Q: Which surface of the target, a translation elongation factor-like protein, does this nanobody cover?

Target: MPQLEKVGEVTHYYTRIGVAVVRVTAPLRVGDRIAIKGHTTSFEQTVESMQIEHEAIEEAKPGDLIGLKVVDRVREGDIVYKVVE

Starting nanobody: QVQLQESGGGLVQAGDSLRLSCAASGRPVSSLFVGWFRQAPGKEREFVAASDYDISSTDSVKGRFTISRNNAKNTVYLQMNSLKPEDTAVYYCVATQYRLTPSQLRAAVFDYWGQGTQVTVSS

Structure prediction before any mutation:
């Protein structure tokens, strides 16, 4: 069974562009498999795109506030997990 | 798709025992992290027990509730002994595909939920 490692928390969601603002708490890279979980939220995706201040990044570090492209709606307080095999 | 169906709830007296059943379909219970949550009136859903090696039960039910399984019947059981009025709640069978740690035992992490079964313990 895969494990979950918490890597961040959603602080805002831009519905029109499908971007979650995430406060990062552990390393996260483009290509990582993630699960986003909350009261009304549960889905998996691959990290395809991340940005800081509109500049694309390949890796997010603890303490970063990032824009994360998401495939479905998220809400403030949802937890972002890295899926680890 | 995983479906979970609880049974065995009811009205009992304080000190009684009751066994809840959770019949699963869609996947073997051996491939799932299976547990139980409960929700008392006016309270948040609360983790009760899980059948993983590192996680057995919450403190309020420790020593009184035992989880077990029958893989041939694809069924998980919650044996509830020495029931107290405080145990009155709707009990939910829950499951996920992820291996969880104690800090991850929140309702949002479980993707599959049964309909719930009422347990009422009168004094």
């Amino acid at each position: 069974m895969p494990q979950l490692e918490k890597v961040g928390e959603v602080t805002h969601y831009y519905t029109r562009i499908g971007v979650a603002v995430v406060r990062v708490t552990a390393p996260l890279r483009v290509g990582d498999r993630i699960a986003i979980k909350g009261h009304t939220t549960s889905f998996e995706q691959t990290v395809e795109s991340m940005q800081i201040e509109h500049e694309a990044i390949e890796e997010a570090k603890p303490g970063d506030l990032i824009g994360l492209k998401v495939v479905d709606r998220v809400r403030e307080g949802d937890i972002v997990y890295k899926v680890v095999e | 798709q995983v479906q979970l169906q609880e049974s065995g709830g009811g009205l009992v007296q304080a000190g009684d025992s009751l066994r809840l059943s959770c019949a699963a379909s869609g996947r073997p219970v051996s491939s799932l992290f299976v547990g139980w949550f409960r929700q008392a009136p006016g309270k948040e859903r609360e983790f009760v027990a899980a059948s993983d090696y590192d996680i057995s039960s919450t403190d309020s039910v420790k020593g009184r509730f035992t989880i077990s399984r029958n893989n041939a019947k694809n069924t998980v059981y919650l044996q509830m002994n020495s029931l107290k009025p405080e145990d009155t709640a709707v009990y939910y069978c829950v499951a996920t595909q992820y291996r969880l740690t104690p800090s991850q035992l929140r309702a949002a992490v479980f993707d599959y939920w049964g309909q719930g079964t009422q347990v009422t313990v009168s004094s």

A: It covers the N-terminal stretch and neighbouring strands, mainly with CDR3. Numbered sequentially, binder Tyr98 lies against target Pro2, Leu4 and Val83 and hydrogen-bonds to Glu44, while binder Asp111 pairs with target Lys37. All structures and binding changes here are computed rather than measured.

Q: Does mutating the binder's Gln97 to Tyr and Arg99 to Leu gain or lose affinity?

A: It loses much predicted affinity. Gln97 only grazes the target, but Arg99 pairs its backbone with target Pro2 and rests on Gln3. The mutant cannot be placed reliably, so the cause is unclear.

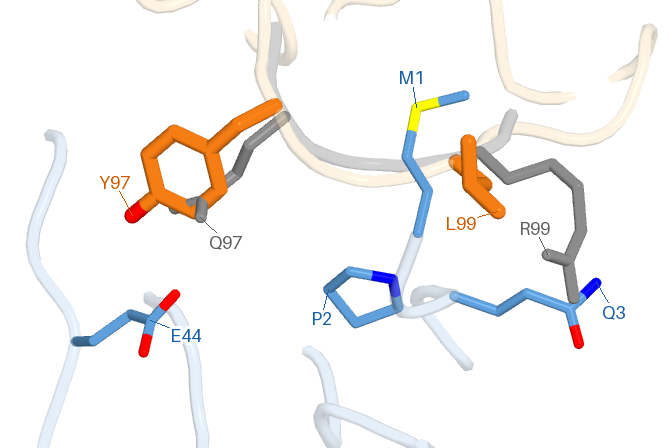
Gln97 to Tyr and Arg99 to Leu overlaid on the earlier pose, with old side chains gray, new ones orange, and target Met1, Pro2, Gln3 and Glu44 blue. Dashes in these pictures mark polar contacts in a single prediction; the text follows the consensus of the predictions, so the two can differ.

Q: Does Arg99 to His with Leu100 to Gly damage binding?

A: It does; predicted binding suffers badly, with no trustworthy pose. Leu100 only brushes target Leu4, but glycine may make the backbone pairing next door too flexible.

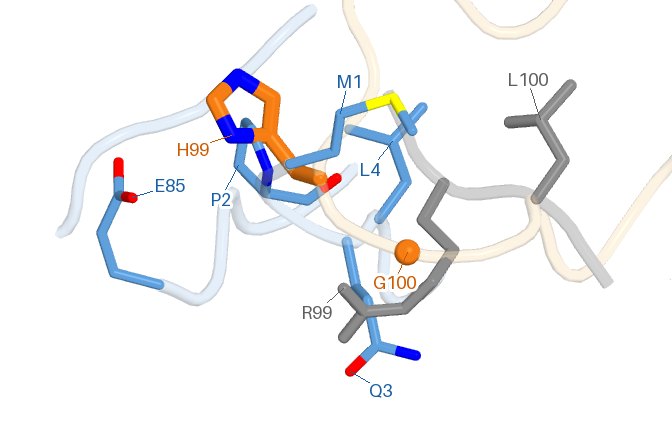
Arg99 to His and Leu100 to Gly overlaid near target Pro2, Gln3 and Leu4.

Q: Does Gln104 to Met with Ala108 to Asp tighten or loosen the modelled complex?

A: It tightens it, making this mutant the incumbent, the design to build on. Position 104 trades a hydrogen bond to target Leu4's backbone for packing on Leu4 and Tyr81, which suits nonpolar methionine. Position 108 stays against target Gly38. Binder Tyr98 gains contact with target Lys37, and binder Arg99 with target Met1 and Leu4's backbone. Neither mutation can take sole credit.

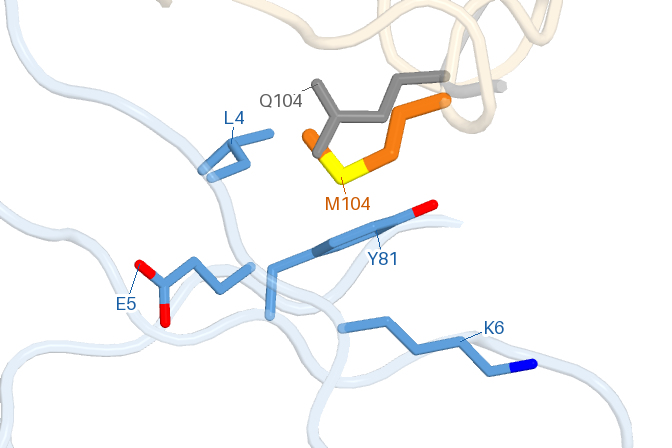
Gln104 to Met beside target Leu4 and Tyr81.

Q: With Tyr98 to Phe and Val109 to Ala, does the binder become less sticky?

A: Yes, far less sticky in the prediction. Phenylalanine lacks the hydroxyl that bonds to target Glu44. Valine nestles against target Leu4, Lys37 and Tyr81, whereas alanine scarcely reaches Lys37.

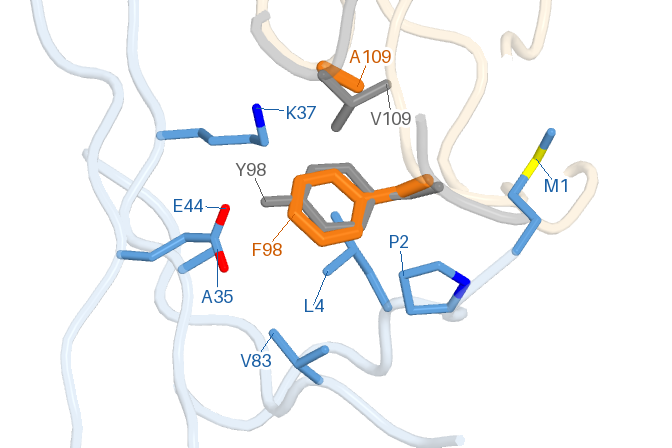
Tyr98 to Phe and Val109 to Ala among target Leu4, Lys37 and Glu44.

Q: Does Gln97 to Ser with Val109 to Ala do anything to binding at all?

A: Yes, it is predicted to weaken it. Position 97 is peripheral before and after, so the loss of valine's packing is the likelier cause.

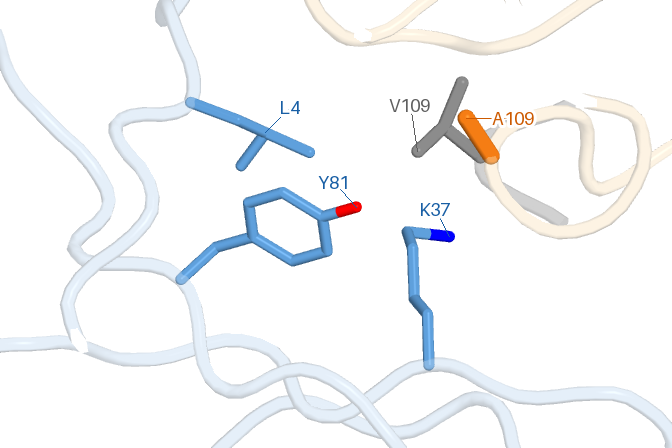
Val109 to Ala beside target Leu4, Lys37 and Tyr81.

Q: Consider Ser31 to Glu with Tyr98 to Phe. Does it raise, lower or preserve binding?

A: It lowers predicted binding. Position 31, in CDR1, skims target Met1 either way. Phe98 keeps the ring's packing but loses the bond to target Glu44, suggesting that the hydroxyl matters.

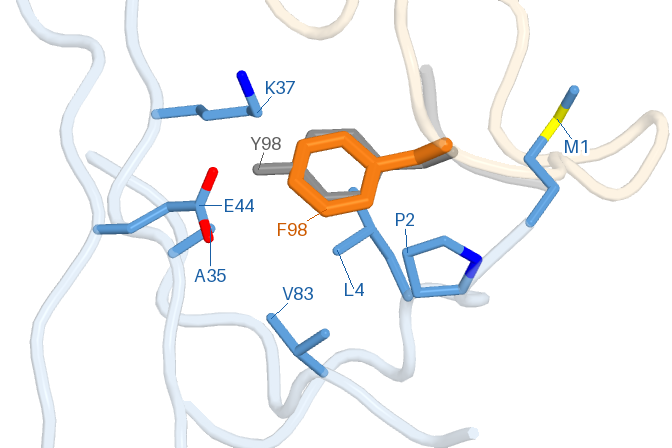
Tyr98 to Phe among target Pro2, Leu4, Glu44 and Val83.

Q: Does Tyr98 to Trp with Arg99 to Tyr gain or lose affinity against the incumbent?

A: It is expected to lose a great deal. No dependable pose emerges; bulky rings may disturb the backbone pairing with target Pro2 and Leu4.

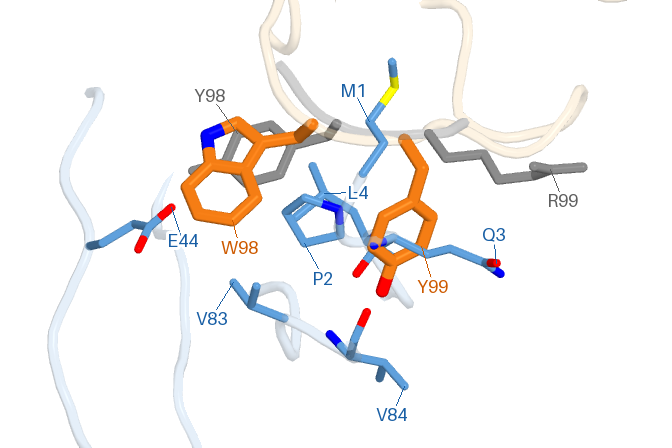
Tyr98 to Trp and Arg99 to Tyr overlaid near target Pro2, Leu4 and Glu44.

Q: Is binding damaged by Phe33 to Tyr with Asp111 to Gly?

A: It is, severely, in the prediction, and the pose is uncertain. Phe33, in CDR1, hardly meets target Met1. More probably at fault is the loss of Asp111's carboxylate, which forms a salt bridge with target Lys37 and a hydrogen bond with Ser42.

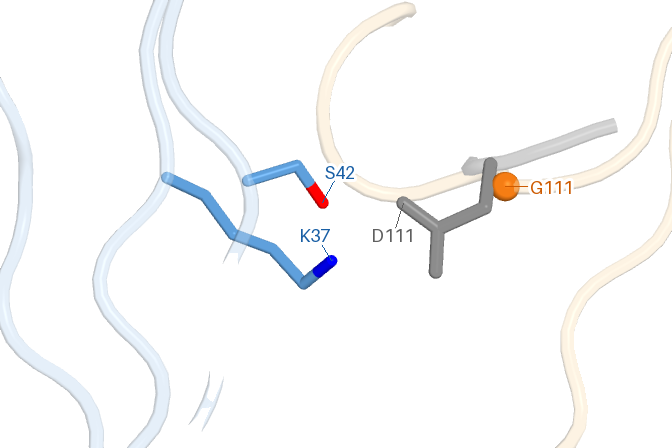
Asp111 to Gly beside target Lys37 and Ser42.

Q: Does Leu32 to Trp with Tyr98 to Trp tighten or loosen the complex?

A: It greatly loosens the modelled complex, leaving the new contacts unknown. Leu32, in CDR1, only grazes target Met1; tryptophan may fit poorly where Tyr98 reaches target Glu44.

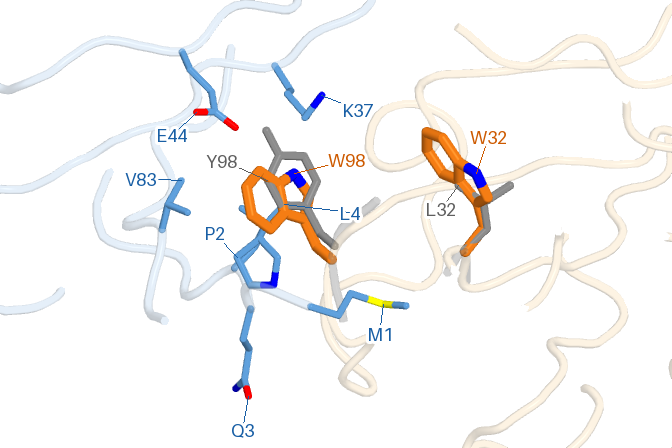
Leu32 to Trp and Tyr98 to Trp overlaid near target Met1, Leu4 and Glu44.

Q: With Thr101 to Asn and Met104 to Asp, is the binder less sticky?

A: No, it is predicted to be stickier, and becomes the incumbent. Asn101's amide hydrogen-bonds to target Gln3, which threonine merely brushes. Asp104 keeps contact with target Tyr81 but gives up Leu4, and binder Tyr98 stops packing against target Lys37. The new bond may outweigh those losses, though the mutations' effects cannot be separated.

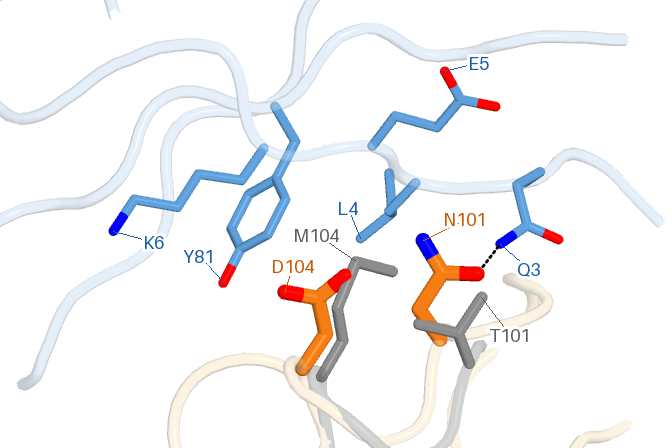
Thr101 to Asn and Met104 to Asp near target Gln3, Leu4 and Tyr81.

Q: Does Asn101 to Arg with Asp108 to Ser affect binding at all?

A: Yes, predicted binding weakens sharply, with no reliable placement. In the incumbent, Asn101 bonds to target Gln3, and Asp108 now bonds to target His39's backbone. A long arginine and a short serine may miss these partners.

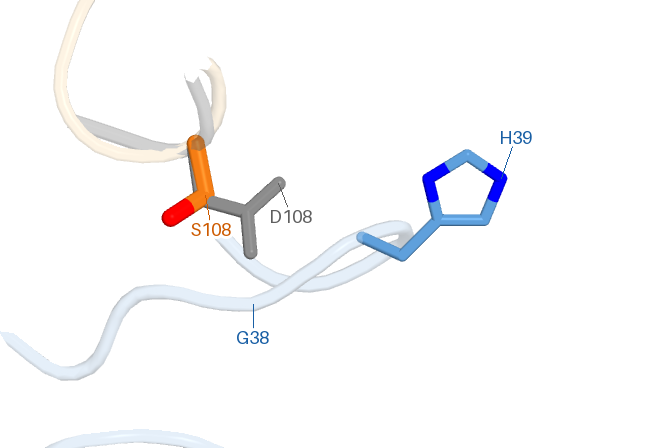
Asp108 to Ser overlaid near target Gly38 and His39.

Q: Take Phe33 to Ile with Tyr98 to Gly. Is binding raised, lowered or preserved?

A: Greatly lowered, by prediction. The pose is unresolved, but glycine has no side chain to replace Tyr98's packing or hydrogen bond.

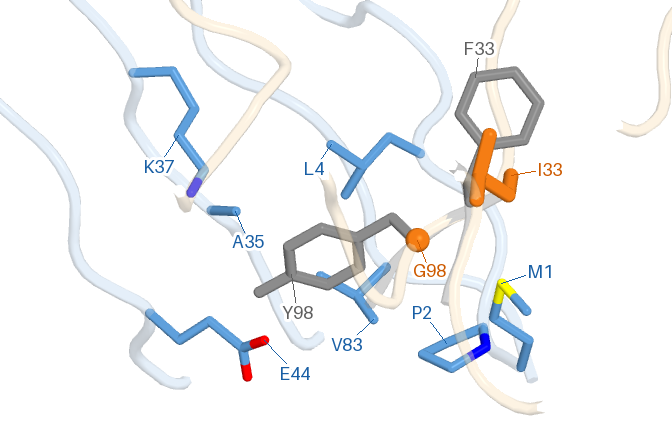
Phe33 to Ile and Tyr98 to Gly overlaid near target Met1, Leu4 and Glu44.

Q: Is affinity gained or lost with Tyr98 to Ile and Arg106 to Phe?

A: Much computed affinity is lost, and no convincing pose remains. Neither nonpolar side chain can supply the old hydrogen bonds, from Tyr98 to target Glu44 and from Arg106 to target Tyr81.

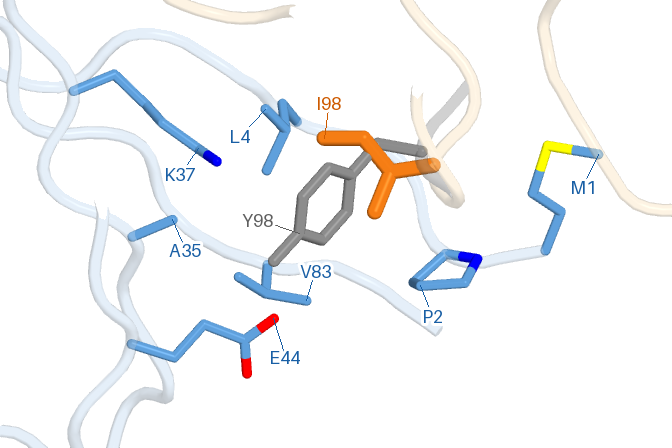
Tyr98 to Ile overlaid near target Leu4, Glu44 and Val83.

Q: Does Tyr98 to Arg with Asp108 to His harm binding?

A: It does; modelled binding suffers heavily. The new contacts are uncertain, but arginine would bring charge to a largely nonpolar patch, and histidine may forfeit the bond to target His39.

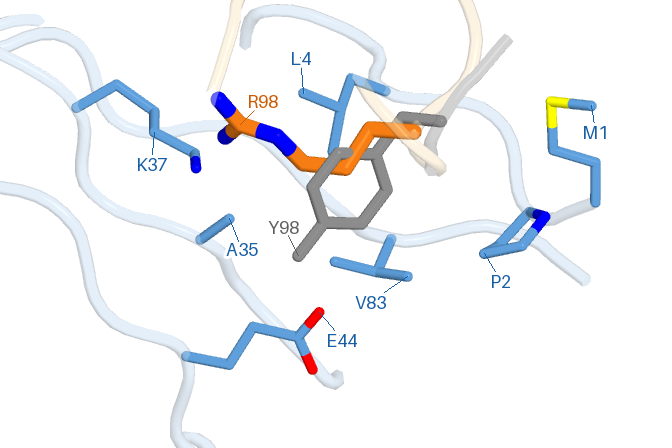
Tyr98 to Arg overlaid near target Leu4, Lys37 and Glu44.

Q: In the model, does Phe33 to Gln with Thr96 to Val tighten or loosen the complex?

A: It tightens the modelled complex, and this mutant becomes the incumbent. Position 33 still just skims target Met1. In CDR3, Val96 brushes target Met1 and Lys37, where threonine has no lasting contact. Binder Val109 gains a backbone hydrogen bond to target Lys37. The mutated residues' own contacts do not explain the gain.

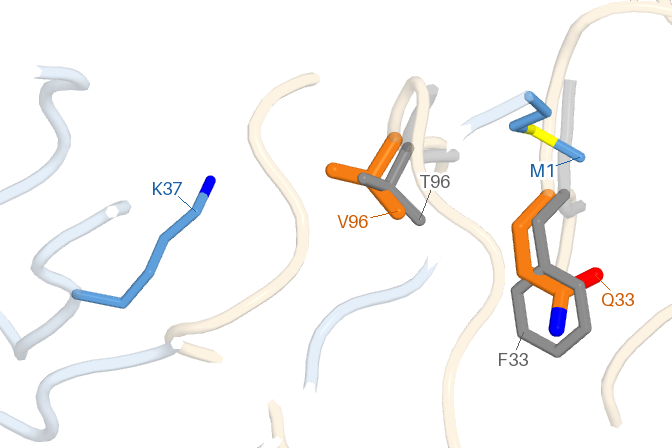
Phe33 to Gln and Thr96 to Val near target Met1 and Lys37.

Q: Do Tyr98 to Trp and Arg99 to Lys make the binder less sticky?

A: Yes, it is predicted to be much less sticky. Trp98 keeps the packing and adds target Lys37, and Lys99 keeps the backbone pairing. But their respective hydrogen bonds to target Glu44 and Met1's backbone disappear, which suggests packing alone is not enough.

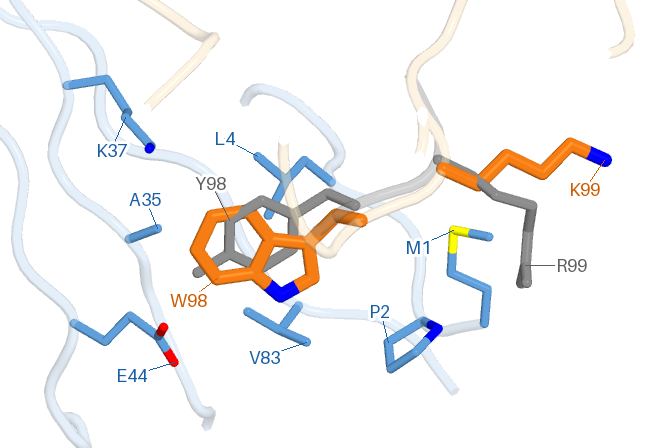
Tyr98 to Trp and Arg99 to Lys near target Met1, Lys37 and Glu44.

Q: Which design comes out best?

A: The one carrying Phe33 to Gln, Thr96 to Val, Thr101 to Asn, Gln104 to Asp (by way of Met) and Ala108 to Asp. It is predicted to bind far better than the start, with a confidently modelled interface.

Its sequence: QVQLQESGGGLVQAGDSLRLSCAASGRPVSSLQVGWFRQAPGKEREFVAASDYDISSTDSVKGRFTISRNNAKNTVYLQMNSLKPEDTAVYYCVAVQYRLNPSDLRADVFDYWGQGTQVTVSS

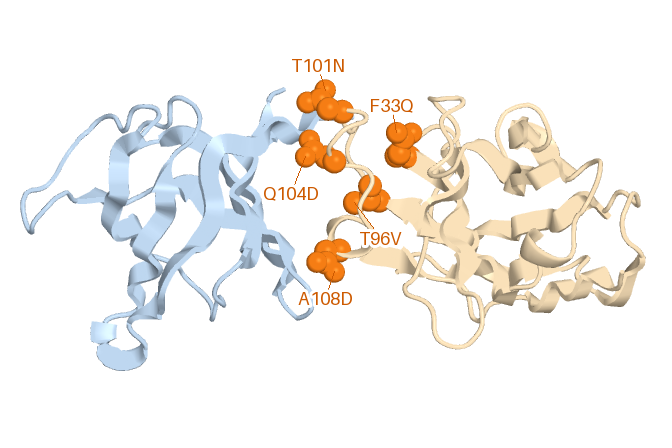
The final complex, with the target pale blue, the binder pale orange and the changed side chains as orange spheres.

Q: So what does this target want from a binder?

A: The predictions favor a CDR3 that pairs its backbone with target Pro2 and Leu4, as Arg99 does. Beside it they favor Tyr98, with a ring for the nonpolar patch and a hydroxyl for target Glu44. They also favor acidic Asp111 facing target Lys37 and Ser42, nonpolar Val109 against target Tyr81, and hydrogen-bonding side chains: Asn101 for target Gln3 and Glu5, Arg106 for target Tyr81, and Asp108 for target His39's backbone.

Binder positions 33, 96 and 104 appear more adaptable. The predictions argue against replacing Tyr98 or Arg99, even conservatively, and against shrinking Val109 or Asp111. Because every mutant carries two mutations, each single-position preference remains an inference.